A methionine on one of the target's helices has two more close behind it, forming a row of flexible, greasy side chains, with a strand nearby. The target is a DUF1652 domain-containing protein from the Pseudomonas syringae group, possibly just one domain of it, and the binder is a nanobody. Every structure and outcome here is a computer prediction, and none has been tested by experiment.

Target sequence: MFSKTDIQRVLETAFLPSRCECVVASNETFSVKLLHPQSGDIQLYVMGLSFSEVESSRSIARLVLSLREQRDLMGQMELSMRRLA

Starting nanobody: QVQLVESGGGLVQAGGSLRLSCAASGFTIRGYTVGWYRQAPGKEREFVAAINGVLEKIYYADSVKGRFTISRDNAKNTVYLQMNSLKPEDTAVYYCAVIRYGYGYGDEGPLYWGQGTQVTVSS

Computed backbone of the complex, before any changes:
């Protein structure tokens, strides 16, 4: 049983060392922005996440793992693009 | 090396349909947000649609909802844009892109662009 505040609190600590900004966008949706701890550059920003998709510990964990994977993939691609330039 | 190659553009009558393809190499599309932008002459490039397979999210610009459908084929490492009920205002160069942030964000949006494919819709 998770309130919106509980979900925000869990997500905001789930991505260290990245800073996480979890912002309620509407009564039903939220966004997650992951920021580099030193530069403040955006590593990942996902909008349109539904509170109905994070009703349980299992679904929250699944979302966290997916977002961590996305952050890592975007970082690897960004490094690859910079080396080509 | 990351590559995105668009195909399927062309000339079509208003009300017609086209399907664009974006073949990707150097990465697996399932894990990334991949999508389409377009640029009409004299206008800024604008977001059209995007898909992320891991997050199971699909995004559309309001101007194309109900007419365009984005999809992916992971086996072919390809993203598609089915464009139906085409209008002259859909005329633009359509670009496939890897999107760094969720959908539609700013000058820091796409990480990588394809070469573009021209779509021209005549009245």
């Amino acid at each position: 049983m998770f309130s919106k505040t509980d979900i925000q609190r869990v997500l905001e600590t789930a991505f260290l060392p990245s800073r996480c900004e979890c912002v309620v966008a509407s009564n039903e949706t939220f966004s997650v922005k992951l920021l580099h701890p030193q530069s403040g550059d955006i590593q990942l920003y996902v909008m349109g996440l539904s509170f109905s998709e994070v009703e349980s510990s299992r679904s929250i964990a699944r979302l966290v793992l997916s977002l961590r994977e996305q952050r890592d993939l975007m970082g690897q691609m960004e490094l690859s693009m910079r080396r080509l330039a | 090396q990351v590559q995105l190659v668009e195909s399927g553009g062309g000339l079509v009558q208003a009300g017609g349909s086209l399907r664009l393809s974006c073949a990707a190499s150097g990465f697996t599309i399932r894990g990334y947000t991949v999508g389409w932008y377009r640029q009409a002459p004299g206008k800024e490039r604008e977001f059209v649609a995007a898909i992320n397979g891991v997050l199971e999210k699909i995004y559309y610009a309001d101007s194309v909802k109900g007419r365009f459908t984005i999809s992916r084929d992971n086996a072919k490492n390809t993203v598609y844009l089915q464009m139906n009920s085409l209008k002259p205002e859909d005329t633009a160069v359509y670009y496939c892109a890897v999107i760094r942030y969720g959908y539609g964000y700013g000058d820091e949006g796409p990480l990588y662009w394809g070469q573009g494919t021209q779509v021209t819709v005549s009245s």

Residues are numbered sequentially along each chain, without an antibody numbering scheme. Each candidate is made by mutating the best design so far and is compared with it. The starting nanobody has no reliable predicted placement on the target, so its contacts are unknown.

The first candidate carries p.Phe27Glu/p.Gly31Asn in CDR1 and p.Tyr112Leu in CDR3. With these mutations, the complex is predicted to form less readily. The placement stays uncertain, so contacts cannot explain the loss, and all three are dropped.

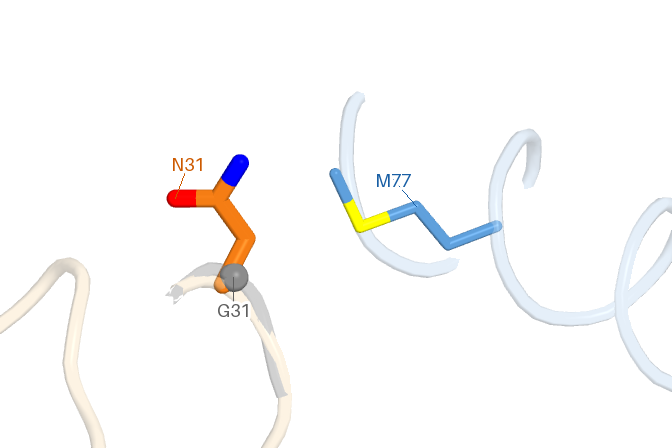
The p.Gly31Asn site near the target's Met77, with the old binder laid onto the new pose, the old side chain gray, the new one orange and target residues blue. Each close-up shows one of several predicted models, with close polar atoms joined by dashes; the text goes by what most predictions agree on, which may be fewer bonds.

The next candidate combines p.Tyr59Arg in CDR2 with p.Arg100Tyr/p.Tyr105Asn in CDR3, none of which has known contacts. It is likely a poorer binder than the best design so far. No dependable pose emerges, and the effects of the three cannot be separated.

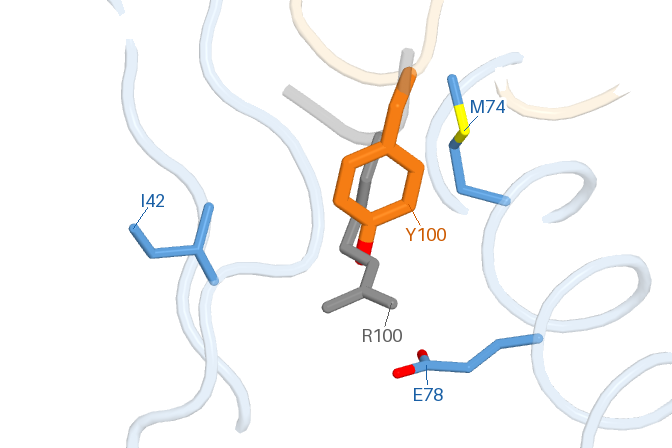
The p.Arg100Tyr site with the target's Ile42, Met74 and Glu78.

The set p.Phe27Gln/p.Val54Gln/p.Ile99Arg makes one hydrophobic residue polar in each CDR, again with no contacts to go on. Predicted binding is diminished. Removing greasy surface may suit this target poorly, but without a trustworthy pose that is only a guess.

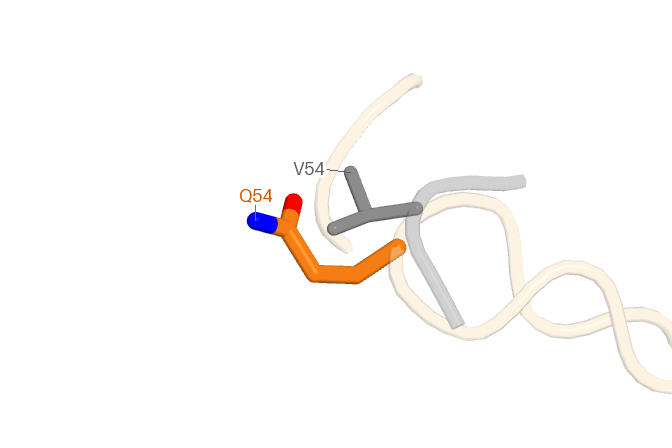
The p.Val54Gln site, with the old binder laid onto the new pose and no target residue close enough to draw.

On its own, p.Arg100Leu removes a positive charge of unknown role from CDR3. The complex is expected to form less readily. The pose remains unresolved, though this single mutation suggests that arginine offers something leucine cannot.

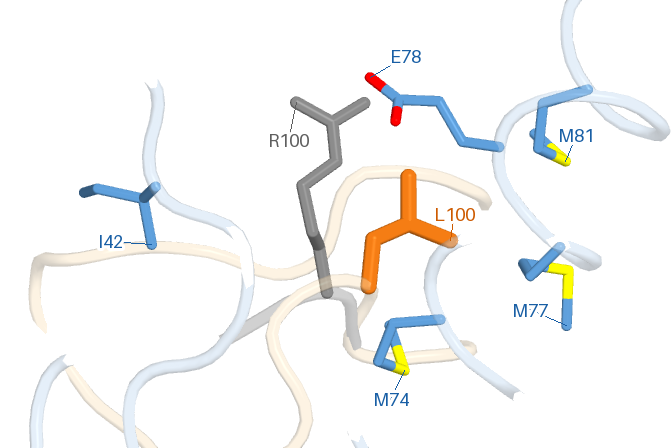
The p.Arg100Leu site with the target's Ile42, Met74, Met77, Glu78 and Met81.

At the base of CDR3, p.Val98Thr exchanges a methyl group for a hydroxyl on a residue with no established partner. The likely result is a poorer binder. There are still no contacts to read, but the two side chains have similar shapes, so added polarity is the probable cause.

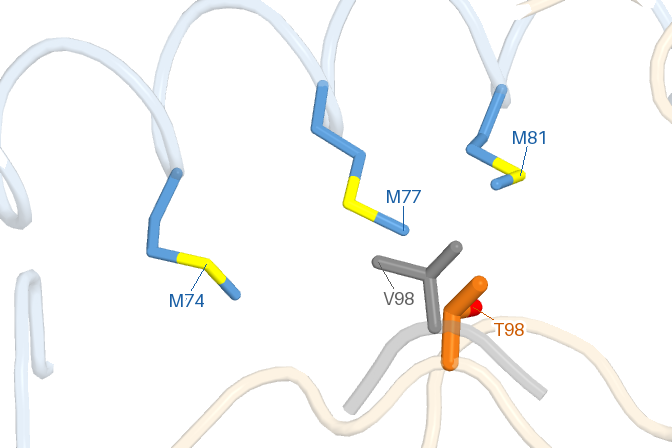
The p.Val98Thr site with the target's Met74, Met77 and Met81.

The mutation p.Gly102Arg adds a long, charged side chain to CDR3, where the glycine has no known contacts. Modelled binding is preserved. The nanobody still has no settled position, and the glycine stays.

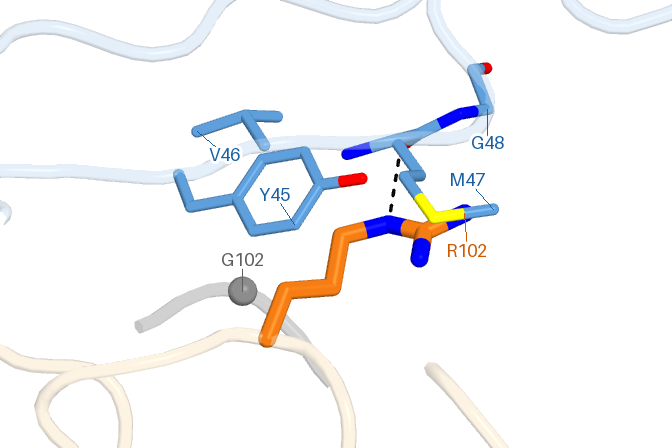
The p.Gly102Arg site with the target's Tyr45, Val46, Met47 and Gly48.

Further along CDR3, p.Leu111Trp enlarges a hydrophobic residue whose partners are likewise unknown. The complex is predicted to form about as readily as before. A pose does appear, with the tryptophan lying against the target's Met74, Met77, Glu78 and Met81. These contacts bring no clear advantage, however, so the starting nanobody remains the best design so far.

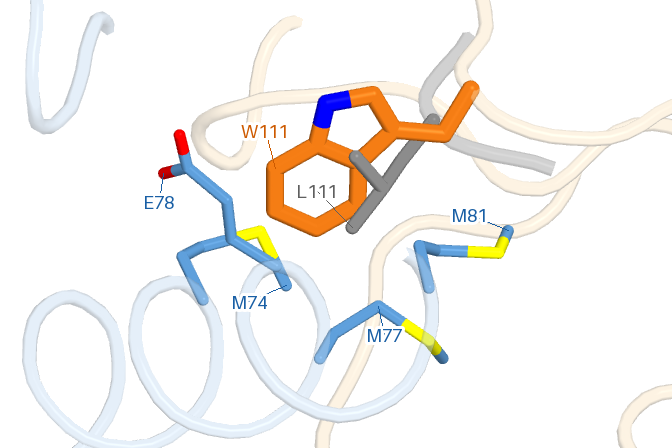
The p.Leu111Trp site with the target's Met74, Met77, Glu78 and Met81.

In CDR2, p.Val54Met replaces a short, branched residue that has no defined contacts. This is likely a better binder, and the mutation is carried forward. The methionine rests on Ser66, Glu69 and Gln70 of the target's helix. Its length and flexibility probably let it settle along the carbon portions of these polar side chains.

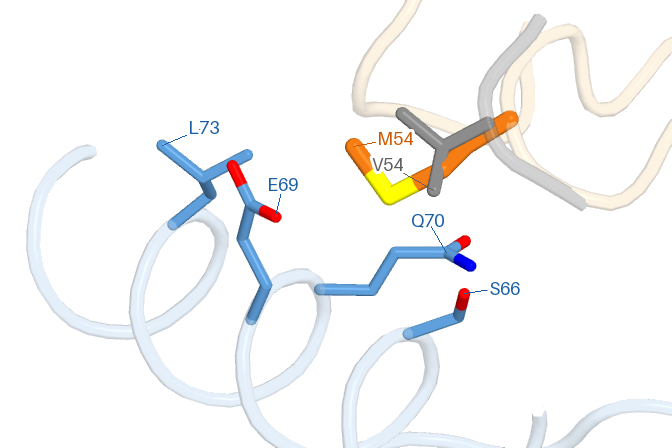
The p.Val54Met site with the target's Ser66, Glu69, Gln70 and Leu73.

In CDR1, p.Tyr32Phe removes the hydroxyl from a tyrosine that hydrogen bonds to the backbone of the target's Leu73 and packs against Leu73, Met74 and Met77. Predicted binding is enhanced, and this mutation is kept too. The ring retains all three packing partners, while the binder's Gly31 gains a backbone hydrogen bond to the target's Gln70. A purely nonpolar ring may sit more comfortably on this greasy patch, letting the loop adjust.

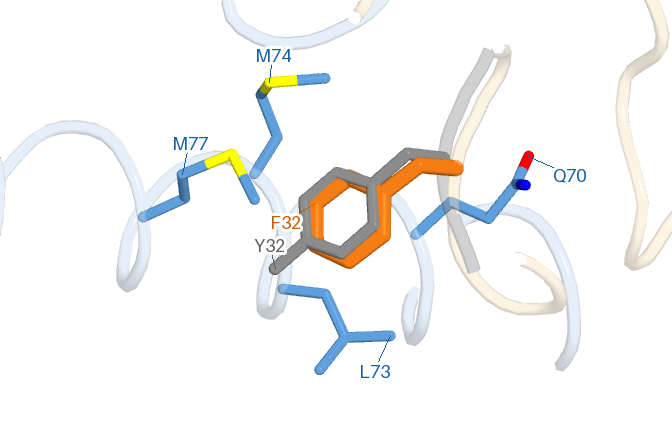
The p.Tyr32Phe site with the target's Gln70, Leu73, Met74 and Met77.

Next door, p.Gly31Arg replaces the glycine that makes that backbone bond to Gln70. The complex is expected to form less readily, so the glycine stays. The arginine touches the target's Glu69 and Leu73 and forms a salt bridge with Glu69, but the backbone bond disappears. In this design, the salt bridge apparently fails to make up for it.

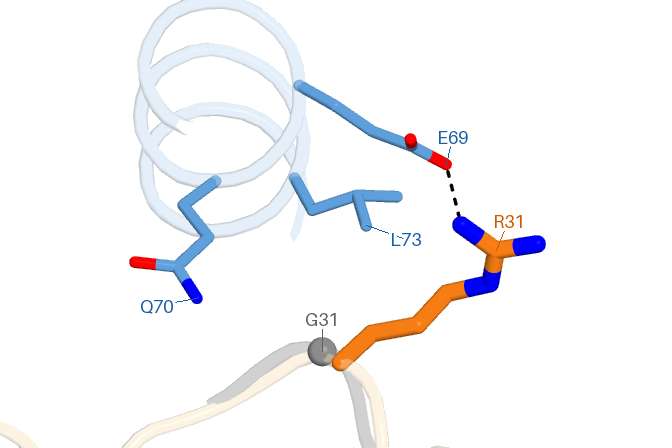
The p.Gly31Arg site with the target's Glu69, Gln70 and Leu73.

The set p.Met54Phe/p.Tyr59His/p.Arg100Asn alters three contact points. The binder's Met54 lies on the target's helix, its Tyr59 packs against the target's Met47 and hydrogen bonds to that residue's backbone, and its Arg100 grazes the target's Met74 and Glu78. This is likely a far poorer binder. The pose becomes unreliable, and no single mutation can be blamed.

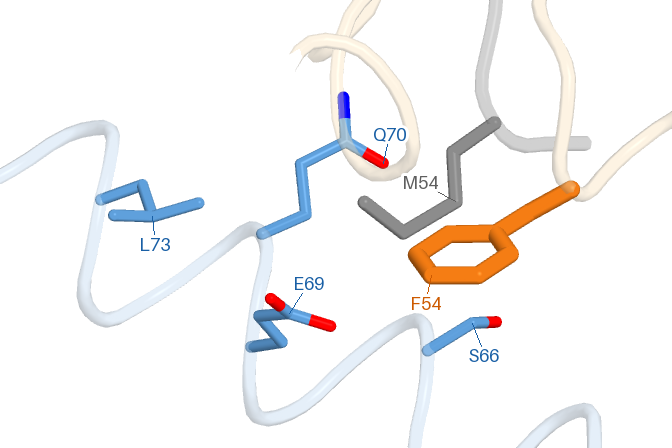
The p.Met54Phe site with the target's Ser66, Glu69, Gln70 and Leu73.

Alone, p.Tyr59Ile removes the CDR2 ring and hydroxyl that engage the target's Met47. Modelled binding is diminished. Isoleucine only brushes the target's Met47 and Gly48, and the bond from the binder's Gly31 to Gln70 is also lost. Tyrosine probably suits this strand because it offers both a broad packing face and a hydroxyl that reaches the backbone.

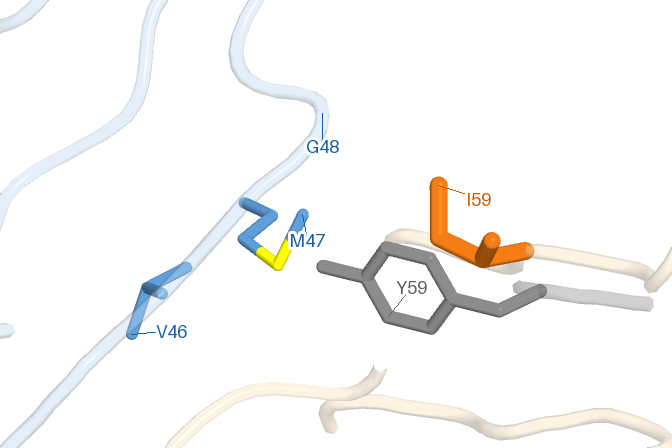
The p.Tyr59Ile site with the target's Val46, Met47 and Gly48.

Back in CDR1, p.Phe32Leu shrinks the residue covering the target's Leu73, Met74 and Met77. The complex is predicted to form much less readily. Leucine keeps the first two partners but misses Met77, and the Gly31 bond to Gln70 breaks. The binder's Arg30 gains a salt bridge to the target's Glu69 and its Leu55 meets Gln70, yet these do not compensate. The patch seems to need the breadth of a ring.

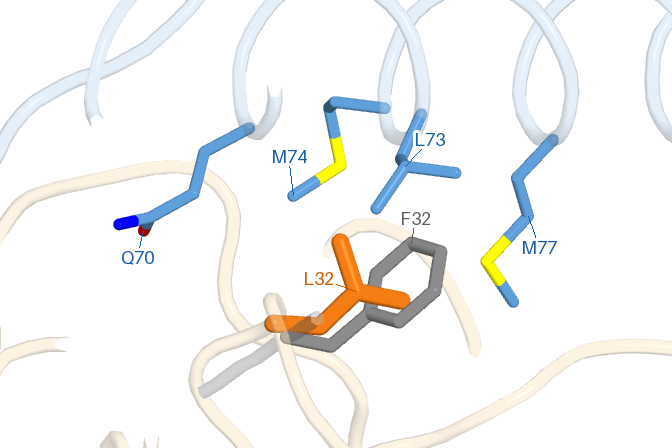
The p.Phe32Leu site with the target's Gln70, Leu73, Met74 and Met77.

With p.Phe32Met, a flexible chain replaces the ring on those same three target residues. The likely result is a far poorer binder, with no dependable pose. Together with the leucine result, this suggests that a flat, rigid aromatic shape matters beyond hydrophobicity alone.

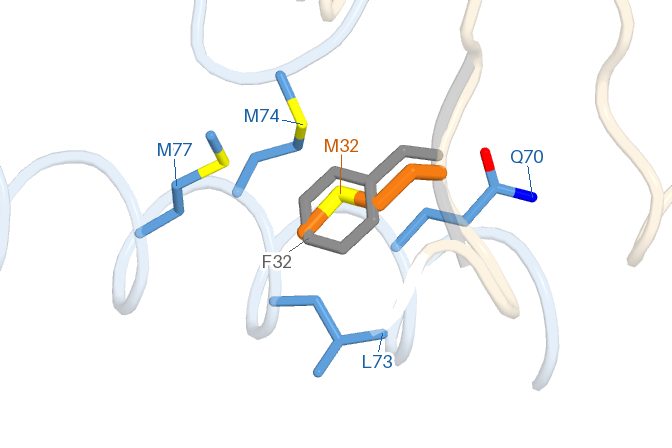
The p.Phe32Met site with the target's Gln70, Leu73, Met74 and Met77.

The mutation p.Met54Thr shortens the CDR2 side chain lying on the target's Ser66, Glu69 and Gln70. Predicted binding is greatly diminished, and the placement becomes uncertain again. Threonine is short and branched like the original valine, so both probably lack the reach of methionine.

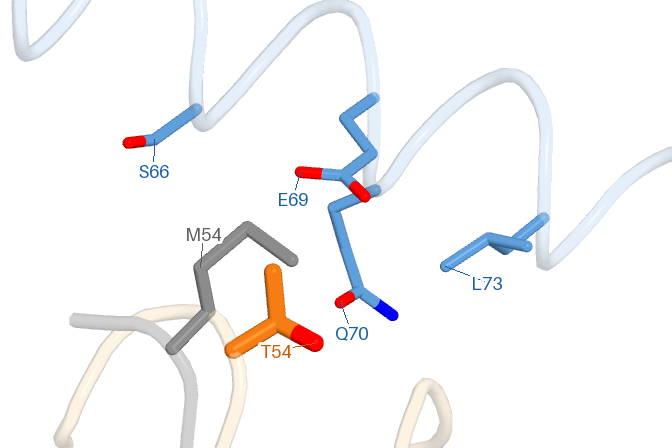
The p.Met54Thr site with the target's Ser66, Glu69, Gln70 and Leu73.

The set p.Thr33Ile/p.Gly102Val/p.Gly104Phe adds hydrophobic bulk to CDR1 and CDR3. The binder's Thr33 and Gly104 have no consistent contacts, and its Gly102 only skims the target's Tyr45 and Met47. The complex is expected to form more readily, and all three mutations are carried forward. Ile33 now packs against the target's Met74 and Val102 against its Met47, while Phe104 finds no regular partner. The binder's Arg100 also gains a hydrogen bond to the backbone of the target's Ile42 and a backbone-to-backbone bond with its Tyr45. Fuller packing and a stiffer CDR3 could both help, but the credit belongs to the set.

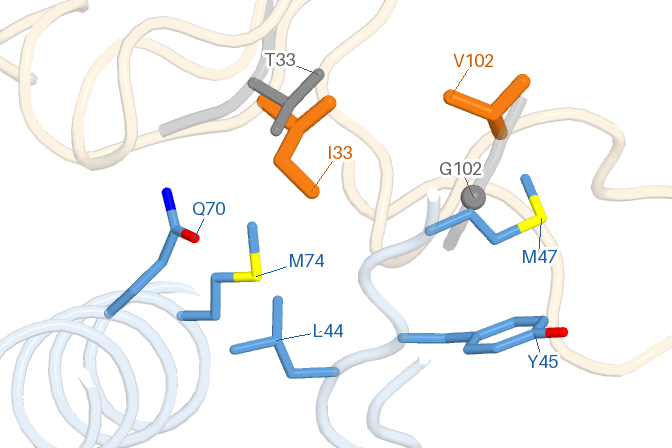
The p.Thr33Ile/p.Gly102Val sites with the target's Leu44, Tyr45, Met47, Gln70 and Met74.

The set p.Gly31Arg/p.Lys57Leu/p.Ile58Thr spans CDR1 and CDR2. The binder's Gly31 bonds to Gln70, and its Ile58 has no lasting contact. Its Lys57 hydrogen bonds to the backbone of the target's Gly48, lies against Leu49 and forms a salt bridge with Glu53. This candidate is likely on par with the best design so far and is not adopted. This time Arg31 keeps the backbone bond to Gln70 while pairing with the target's Glu69 and touching Leu73. Leu57 only grazes the target from Val46 to Leu49, and Thr58 stays out of contact. Gains at position 31 may offset losses at 57.

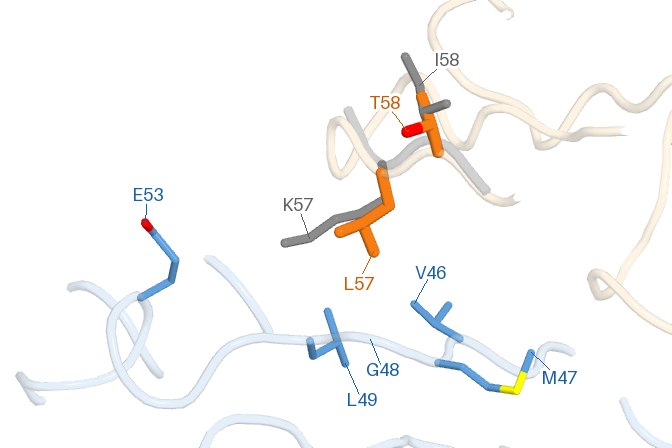
The p.Lys57Leu/p.Ile58Thr sites with the target's Val46, Met47, Gly48, Leu49 and Glu53.

The best design overall therefore carries p.Tyr32Phe/p.Thr33Ile/p.Val54Met/p.Gly102Val/p.Gly104Phe. It is predicted to bind far better than the starting nanobody, although confidence in its interface is only moderate.

Final nanobody: QVQLVESGGGLVQAGGSLRLSCAASGFTIRGFIVGWYRQAPGKEREFVAAINGMLEKIYYADSVKGRFTISRDNAKNTVYLQMNSLKPEDTAVYYCAVIRYVYFYGDEGPLYWGQGTQVTVSS

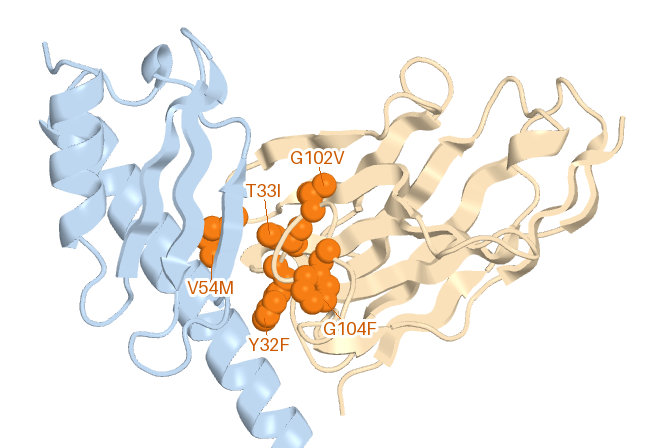
The whole final complex, with the target pale blue, the binder pale orange and side chains that differ from the start as orange spheres.

The predictions favor a binder that covers the target's Leu73, Met74, Met77 and Met81 with nonpolar side chains. Phenylalanine at binder position 32 is central, surrounded by Val2, Phe27, Ile33, Val98, Leu111 and Tyr112. Further along the helix, the target's Ser66, Glu69 and Gln70 suit a long, flexible methionine at binder position 54, while Gln70 makes hydrogen bonds with the binder's Asn52 and the backbone of its Gly31.

Along the target's strand and adjoining loops, the predictions favor packing combined with hydrogen bonds to the backbone. The binder's Tyr59 does both at Met47, with Val102 packing alongside and Tyr101 covering the target's Ile42 and Tyr45. The binder's Lys57 and Arg100 also bond to the target's backbone, and their positive charges pair with its Glu53 and Glu78, respectively.

The changes to avoid, by these predictions, are a nonaromatic residue at binder position 32, a short branched one at 54, a polar threonine at 98, and the loss of Tyr59 or Arg100. Extra bulk at 111 brings no clear benefit, and a new salt bridge to the target's Glu69 is a poor trade when it costs the backbone bond to Gln70.